Substitutions in a minibinder directed at a Katanobacteria heavy metal response regulator

The target was a two-component heavy metal response transcriptional regulator of the winged helix family from Katanobacteria, possibly represented here by a single domain. The site was a mostly helical surface, bordered by loops, that mixed leucine and aromatic side chains with acidic, basic and neutral polar ones.

Target sequence: MKRILIVEDEISLNDSLKGALLDANFEVEQAYNGLEGLSFALNHDFDLIILDILMPTKDGYDFIYNYTFKKEKPLPILVLSNLSGLEDKMKQYTKVKLSYMVKAEVSLDTIVKKVKSLTK

Starting binder, 92 residues: SEIEEAQEKVREIDPDLYDALINVAEMIRQGKDKKEIIKALKETKKRVKKVKKAVKELKKEAKSELVKEFYQEVIDNLDYYLSILEKKAAQQ

Predicted starting complex, target first:
Amino acid sequence: MKRILIVEDEISLNDSLKGALLDANFEVEQAYNGLEGLSFALNHDFDLIILDILMPTKDGYDFIYNYTFKKEKPLPILVLSNLSGLEDKMKQYTKVKLSYMVKAEVSLDTIVKKVKSLTK
Amino acid sequence: SEIEEAQEKVREIDPDLYDALINVAEMIRQGKDKKEIIKALKETKKRVKKVKKAVKELKKEAKSELVKEFYQEVIDNLDYYLSILEKKAAQQ
Repeated sequence: MKRILIVEDEISLNDSLKGALLDANFEVEQAYNGLEGLSFALNHDFDLIILDILMPTKDGYDFIYNYTFKKEKPLPILVLSNLSGLEDKMKQYTKVKLSYMVKAEVSLDTIVKKVKSLTK
Repeated sequence: SEIEEAQEKVREIDPDLYDALINVAEMIRQGKDKKEIIKALKETKKRVKKVKKAVKELKKEAKSELVKEFYQEVIDNLDYYLSILEKKAAQQ
């Protein structure tokens, strides 16, 4: 069974993501800020990290930088954002597999399908 | 890449700063003695202040707007993490 870390500060969305992933037979751990997320990602085993780049840090660079510095083999990260244009910034990260979705353009079902694809 | 290079410059200022932040968060979660949590938080705030000062200088020297934005986000995130820790410590 694949284990997913959700790093998302909005409680409603974080809980909705958990519910959808549980229904799809994933194990789920929730973090509600980047510092909690980083602690979990460095201290526990997961198969994928879902990261909302606009959460309280307002810039996923901080999470990605500190995670990839400490992890020899970084997990794939699915970045969720409301902002367009972040793809160019994401292309500059070469040490981790980053996938990017614009939250306003996708359903929970689409996110779950992407998670299934990234955890095969 | 220029962001990866900027990341390395920030790390080199205090390579273990985020470990210190995480340690304070774990002390709070574990219900450690409040006096010890406040002491650890105070020490970590001093380290954050030094890193922020150095990152502000890196931002002034940067040529790329993308890199300047990155440094500003580092500064803002460190302030935010301290605010989270201070709030959680007070709730103990």

All structures and changes in binding came from computer prediction, and none was measured experimentally. In the starting model, binder helix 1 lay against target Y65, F69 and the loop around Q92. Helix 2 covered target L35, L38 and S39, and helix 4 ran past target N33, L35, D59 and D62. Each trial made a substitution in the best design so far, the incumbent, and was compared with it.

Trial 1 made Y81K in helix 4, where the tyrosine rested against target G34 and L35 and hydrogen-bonded to D62. The variant ranked lower. It could not be placed reliably on the target, so the lysine's contacts were unknown, although this interface may have depended on those of the tyrosine.

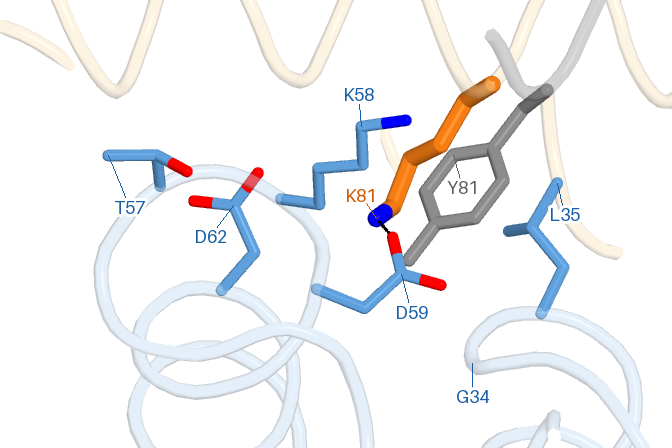
Y81K near target G34, L35, D59 and D62, with the old side chain in gray, the new one in orange and target residues in blue. Here and below, any dashes link polar atoms that lie close in one sampled model; only those that persist from model to model count as bonds in the text.

Trial 2, Y18A, removed a helix 2 ring that contacted target D62 and N66 and hydrogen-bonded to D62. Binding was predicted to be far weaker, and no dependable pose emerged. The starting interface probably had too little other support to spare the tyrosine.

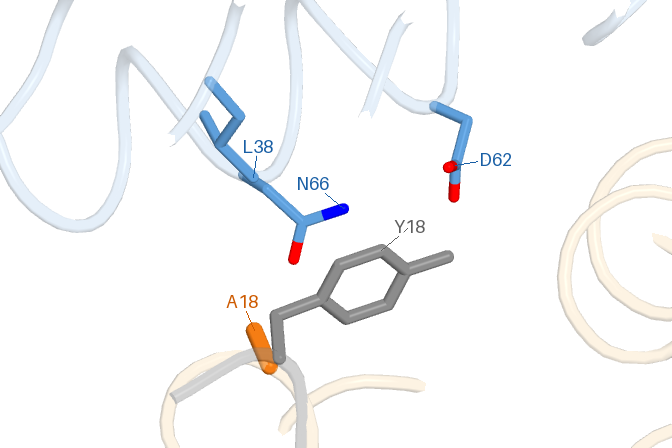
Y18A superimposed on the earlier design's pose, with target L38, D62 and N66.

In trial 3, N77Y enlarged a helix 4 residue that lay against target D62. The change was computed to be strongly unfavorable. The binding mode became uncertain, leaving only the conjecture that a bulky ring fitted poorly there.

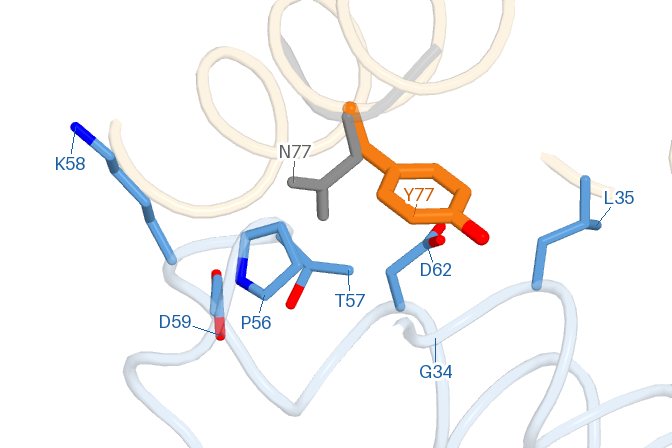
N77Y overlaid on the earlier design's pose, beside target P56 to D59 and D62.

Trial 4 tested E2Q at a helix 1 position with no persistent target contact. The ranking was essentially unchanged, and the substitution was not kept. The glutamine also stayed unengaged, which may explain the indifference, although binder E73 gained a salt bridge to target K58 and binder N77 a contact with target D59.

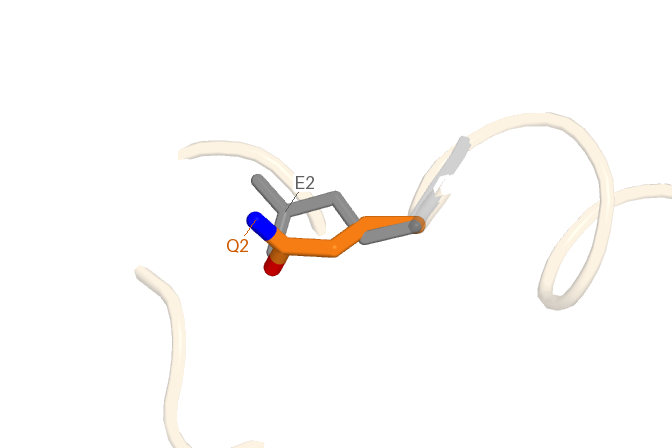
E2Q with the old binder laid onto the new pose and no target residue near enough to draw.

Trial 5, N77A, shortened the asparagine lying against target D62. This was expected to hurt, and the complex was not modelled with confidence. Since both larger and smaller replacements had fared worse, the length and polar amide of asparagine may have mattered.

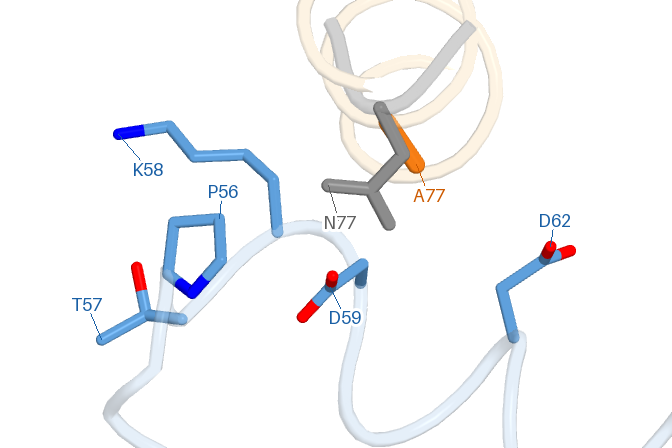
N77A beside target P56, T57, K58, D59 and D62.

Trial 6 introduced V74R in helix 4, where valine had no lasting contact with the target. The variant was predicted to bind more tightly and became the incumbent. R74 formed a salt bridge with target D62, suggesting that a long, positive side chain reached an acid inaccessible to valine. Binder E73 and N77 also gained the contacts seen in trial 4, which had not been enough to help there.

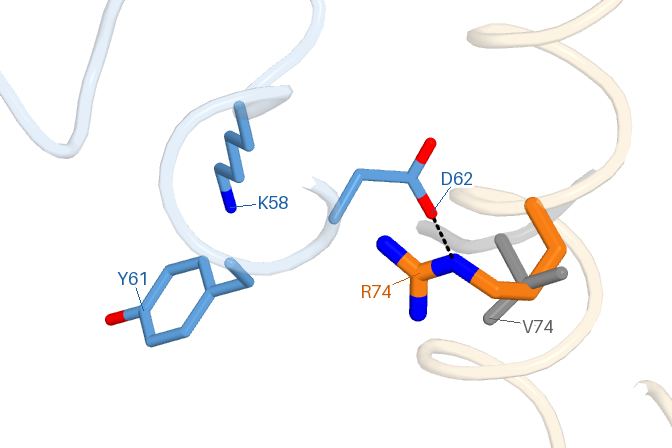
V74R with target K58, Y61 and D62.

Trial 7 made Q7R in helix 1. The glutamine lay against target Y65 and had hydrogen bonds with Y65 and Y93. The variant ranked below the incumbent. R7 stayed against Y65 and formed a salt bridge with target D62, but binder Y18 lost its hydrogen bond to D62 and binder N77 its contact with it. The new charge pair apparently cost more in existing interactions than it supplied.

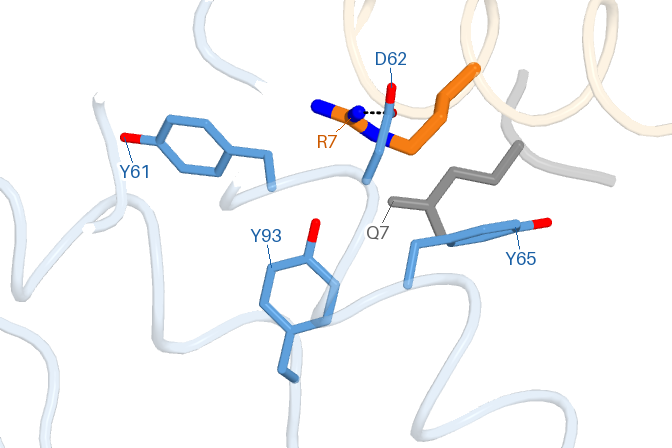
Q7R among target Y61, D62, Y65 and Y93.

Trial 8 repeated Y81K, now with R74 present and the tyrosine touching target L35 and D59 and hydrogen-bonding to D59. The substitution was computed to be favorable and was carried forward. K81 kept contact with L35 and formed salt bridges with both D59 and D62, a plausible fit for a hydrocarbon stem with a charged tip. Binder N77 traded its packing for hydrogen bonds to target D59 and the T57 backbone, while helix 1 lost contacts from Q7 to target Y93 and from R11 to target Y65. The contrast with trial 1 suggested that R74 had helped establish a pose in which lysine could be useful.

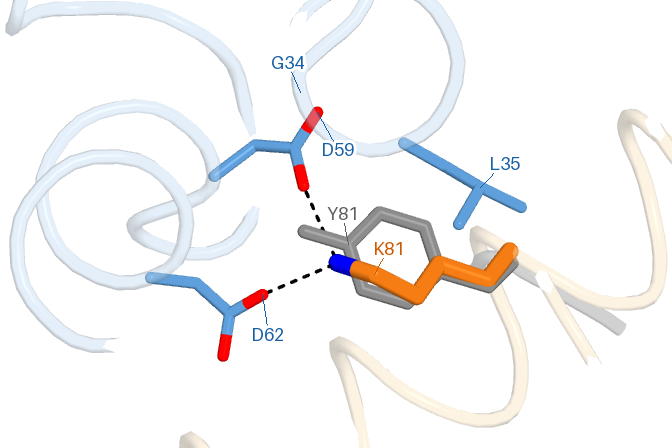
Y81K with target G34, L35, D59 and D62.

In trial 9, I22M altered a helix 2 residue seated against target L38 and S39. Predicted binding weakened greatly. Methionine touched L38 and L42 instead, and binder Y18 gained contact with target L35. Binder E26, R29 and N77 lost interactions with target S39, F40 and T57, respectively. The compact, branched isoleucine may have seated the helix better than a longer, flexible chain.

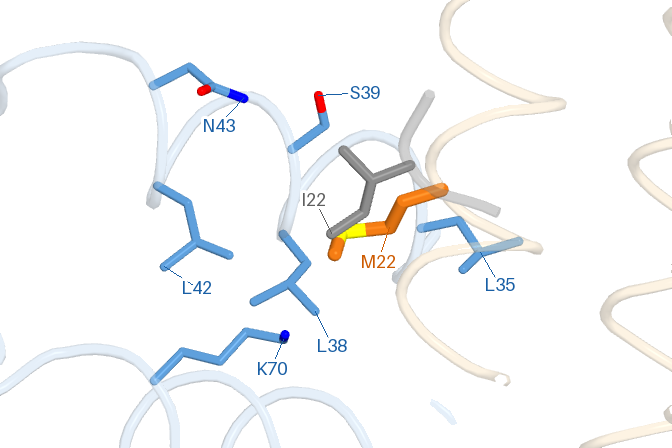
I22M surrounded by target L35, L38, S39 and L42.

Trial 10, L21F, replaced the adjacent leucine, which touched target L35. It ranked far lower. Phenylalanine still met L35, while binder Y18 shifted its packing from target D62 to L35 and binder R11 regained target Y65. These changes did not clearly explain so large a loss, though the ring may have been too bulky.

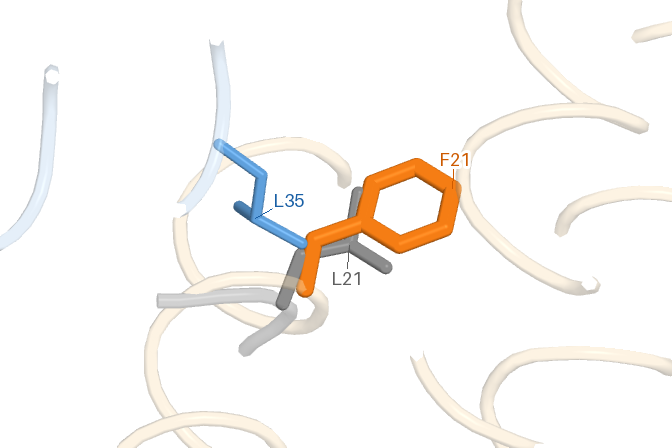
L21F opposite target L35.

Trial 11 placed A25L in helix 2, where alanine only grazed target L35. The variant ranked higher and became the incumbent. Leucine lay against target L35 and E36, probably filling space that the methyl group had left open. Binder R74 added packing against target D62. The gain came although binder Y80 lost contact with target P56 and T57, and binder N77 lost its bond to the T57 backbone.

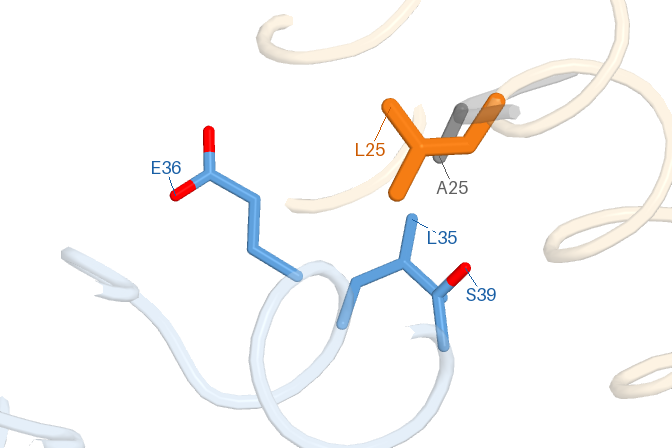
A25L facing target L35, E36 and S39.

Trial 12, R74N, replaced the arginine, which by then lay against target D62, formed a salt bridge with it and hydrogen-bonded to the backbone of T57 and K58. Predicted binding hardly changed, and R74 was retained. Asparagine made no stable target contact, while binder N77 recovered its bond to the T57 backbone. With K81 and L25 present, the arginine seemed dispensable.

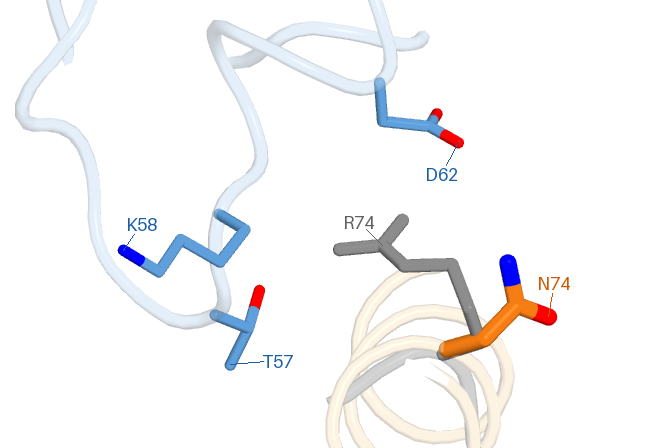
R74N near target T57, K58 and D62.

Trial 13 returned to Y18A, with the tyrosine now contacting target L38, D62 and N66 and hydrogen-bonding to D62. The variant ranked about level with the incumbent and was not adopted. Alanine only brushed target N66 and K70. Binder L21 also lost its contact with target L35, R74 its packing against D62, and K81 its salt bridge to D59. The contacts did not explain this tolerance, but comparison with trial 2 suggested that the interface had become less reliant on Y18.

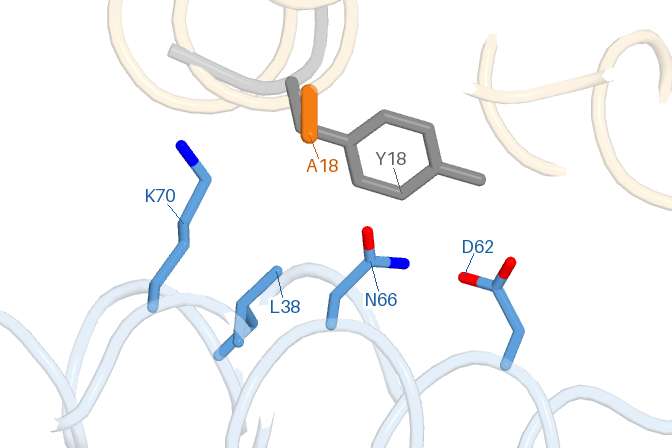
Y18A with target L38, D62, N66 and K70.

In trial 14, K88A removed a helix 4 lysine that lay against target E36 and formed a salt bridge with it. The change was computed to be roughly neutral, so the incumbent stood. Alanine had no sustained contact, and binder R74 lost its packing against target D62. The salt bridge may have contributed little, as is common when water competes for the charges.

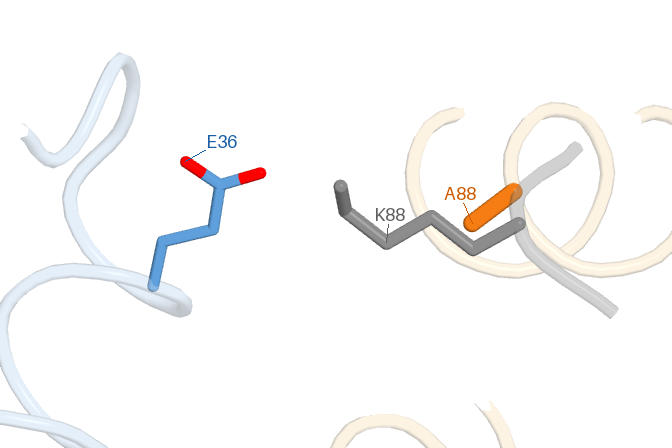
K88A beside target E36.

Trial 15 made R29I in helix 2, where arginine hydrogen-bonded to target S39 and rested on F40. It was expected neither to help nor to hurt and was not kept. Isoleucine did not engage the target consistently, implying that the arginine's contacts were not essential.

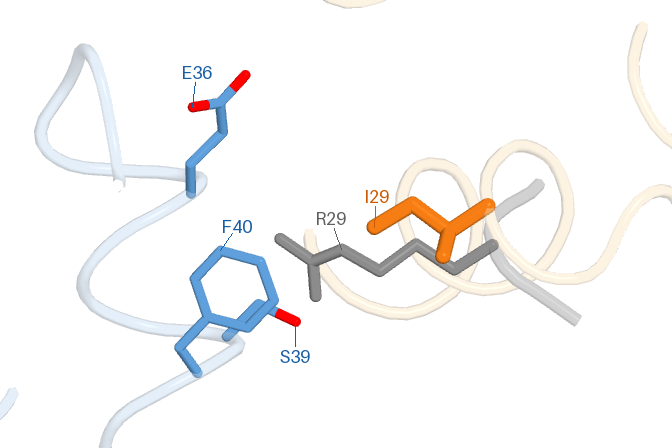
R29I near target E36, S39 and F40.

Trial 16, R74V, restored the original valine in place of the arginine engaging target T57, K58 and D62. The ranking was about the same, and R74 stayed. As in trial 12, position 74 lost its contacts and binder N77 bonded to the target T57 backbone, perhaps compensating. The substitution that had helped in trial 6 appeared to be no longer needed.

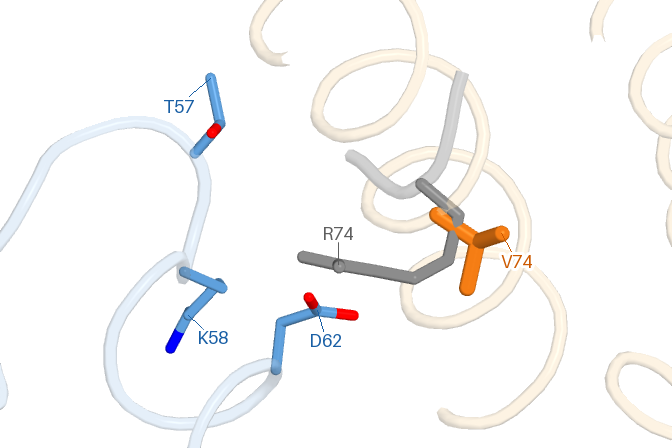
R74V with target T57, K58 and D62.

Trial 17 tested N77S, shortening the residue that hydrogen-bonded to target T57 and D59. The variant was predicted to bind much more weakly. Serine bonded to target D62 instead, and new interactions from binder E73 to target K58 and binder Y80 to target T57 did not make up the loss. Together with the tyrosine and alanine results, this suggested that asparagine's size and amide group particularly suited this polar patch.

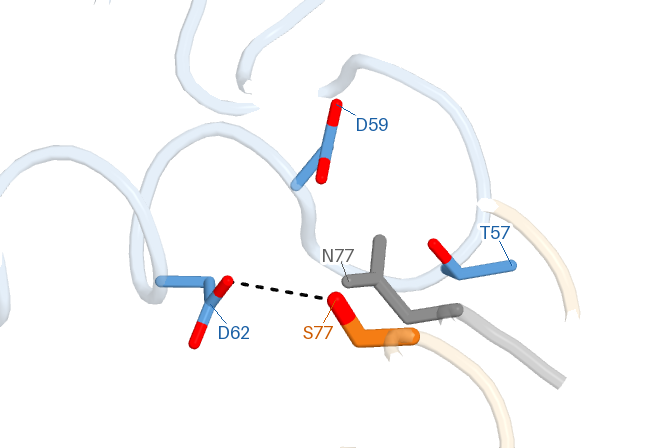
N77S beside target T57, D59 and D62.

The best design was that of trial 11, A25L+V74R+Y81K. It ranked far above the starting binder, and its interface was predicted with confidence.

Final sequence: SEIEEAQEKVREIDPDLYDALINVLEMIRQGKDKKEIIKALKETKKRVKKVKKAVKELKKEAKSELVKEFYQERIDNLDYKLSILEKKAAQQ

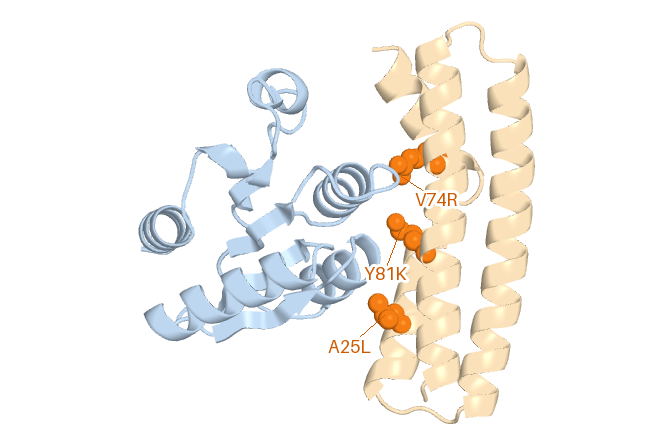
The final complex, with the target in pale blue, the binder in pale orange and the side chains changed by A25L+V74R+Y81K as orange spheres.

Overall, the predictions favored a binder that covered target L35 and L38 with aliphatic side chains and met the acidic pair D59 and D62 with hydrogen bonds and positive charge. On binder helix 2, this meant leucine at 21, isoleucine at 22 and leucine at 25. On helix 4, it meant asparagine at 77 and lysine at 81, although the lysine helped only when introduced after arginine at 74. In the final design, binder Y18, R29, R74 and K88 could each be replaced with little predicted effect, but they were not removed together, and Y18 had been important at the start. The predictions disfavored phenylalanine at 21, methionine at 22, tyrosine, alanine or serine at 77, and an arginine at 7 that appeared to compete for target D62.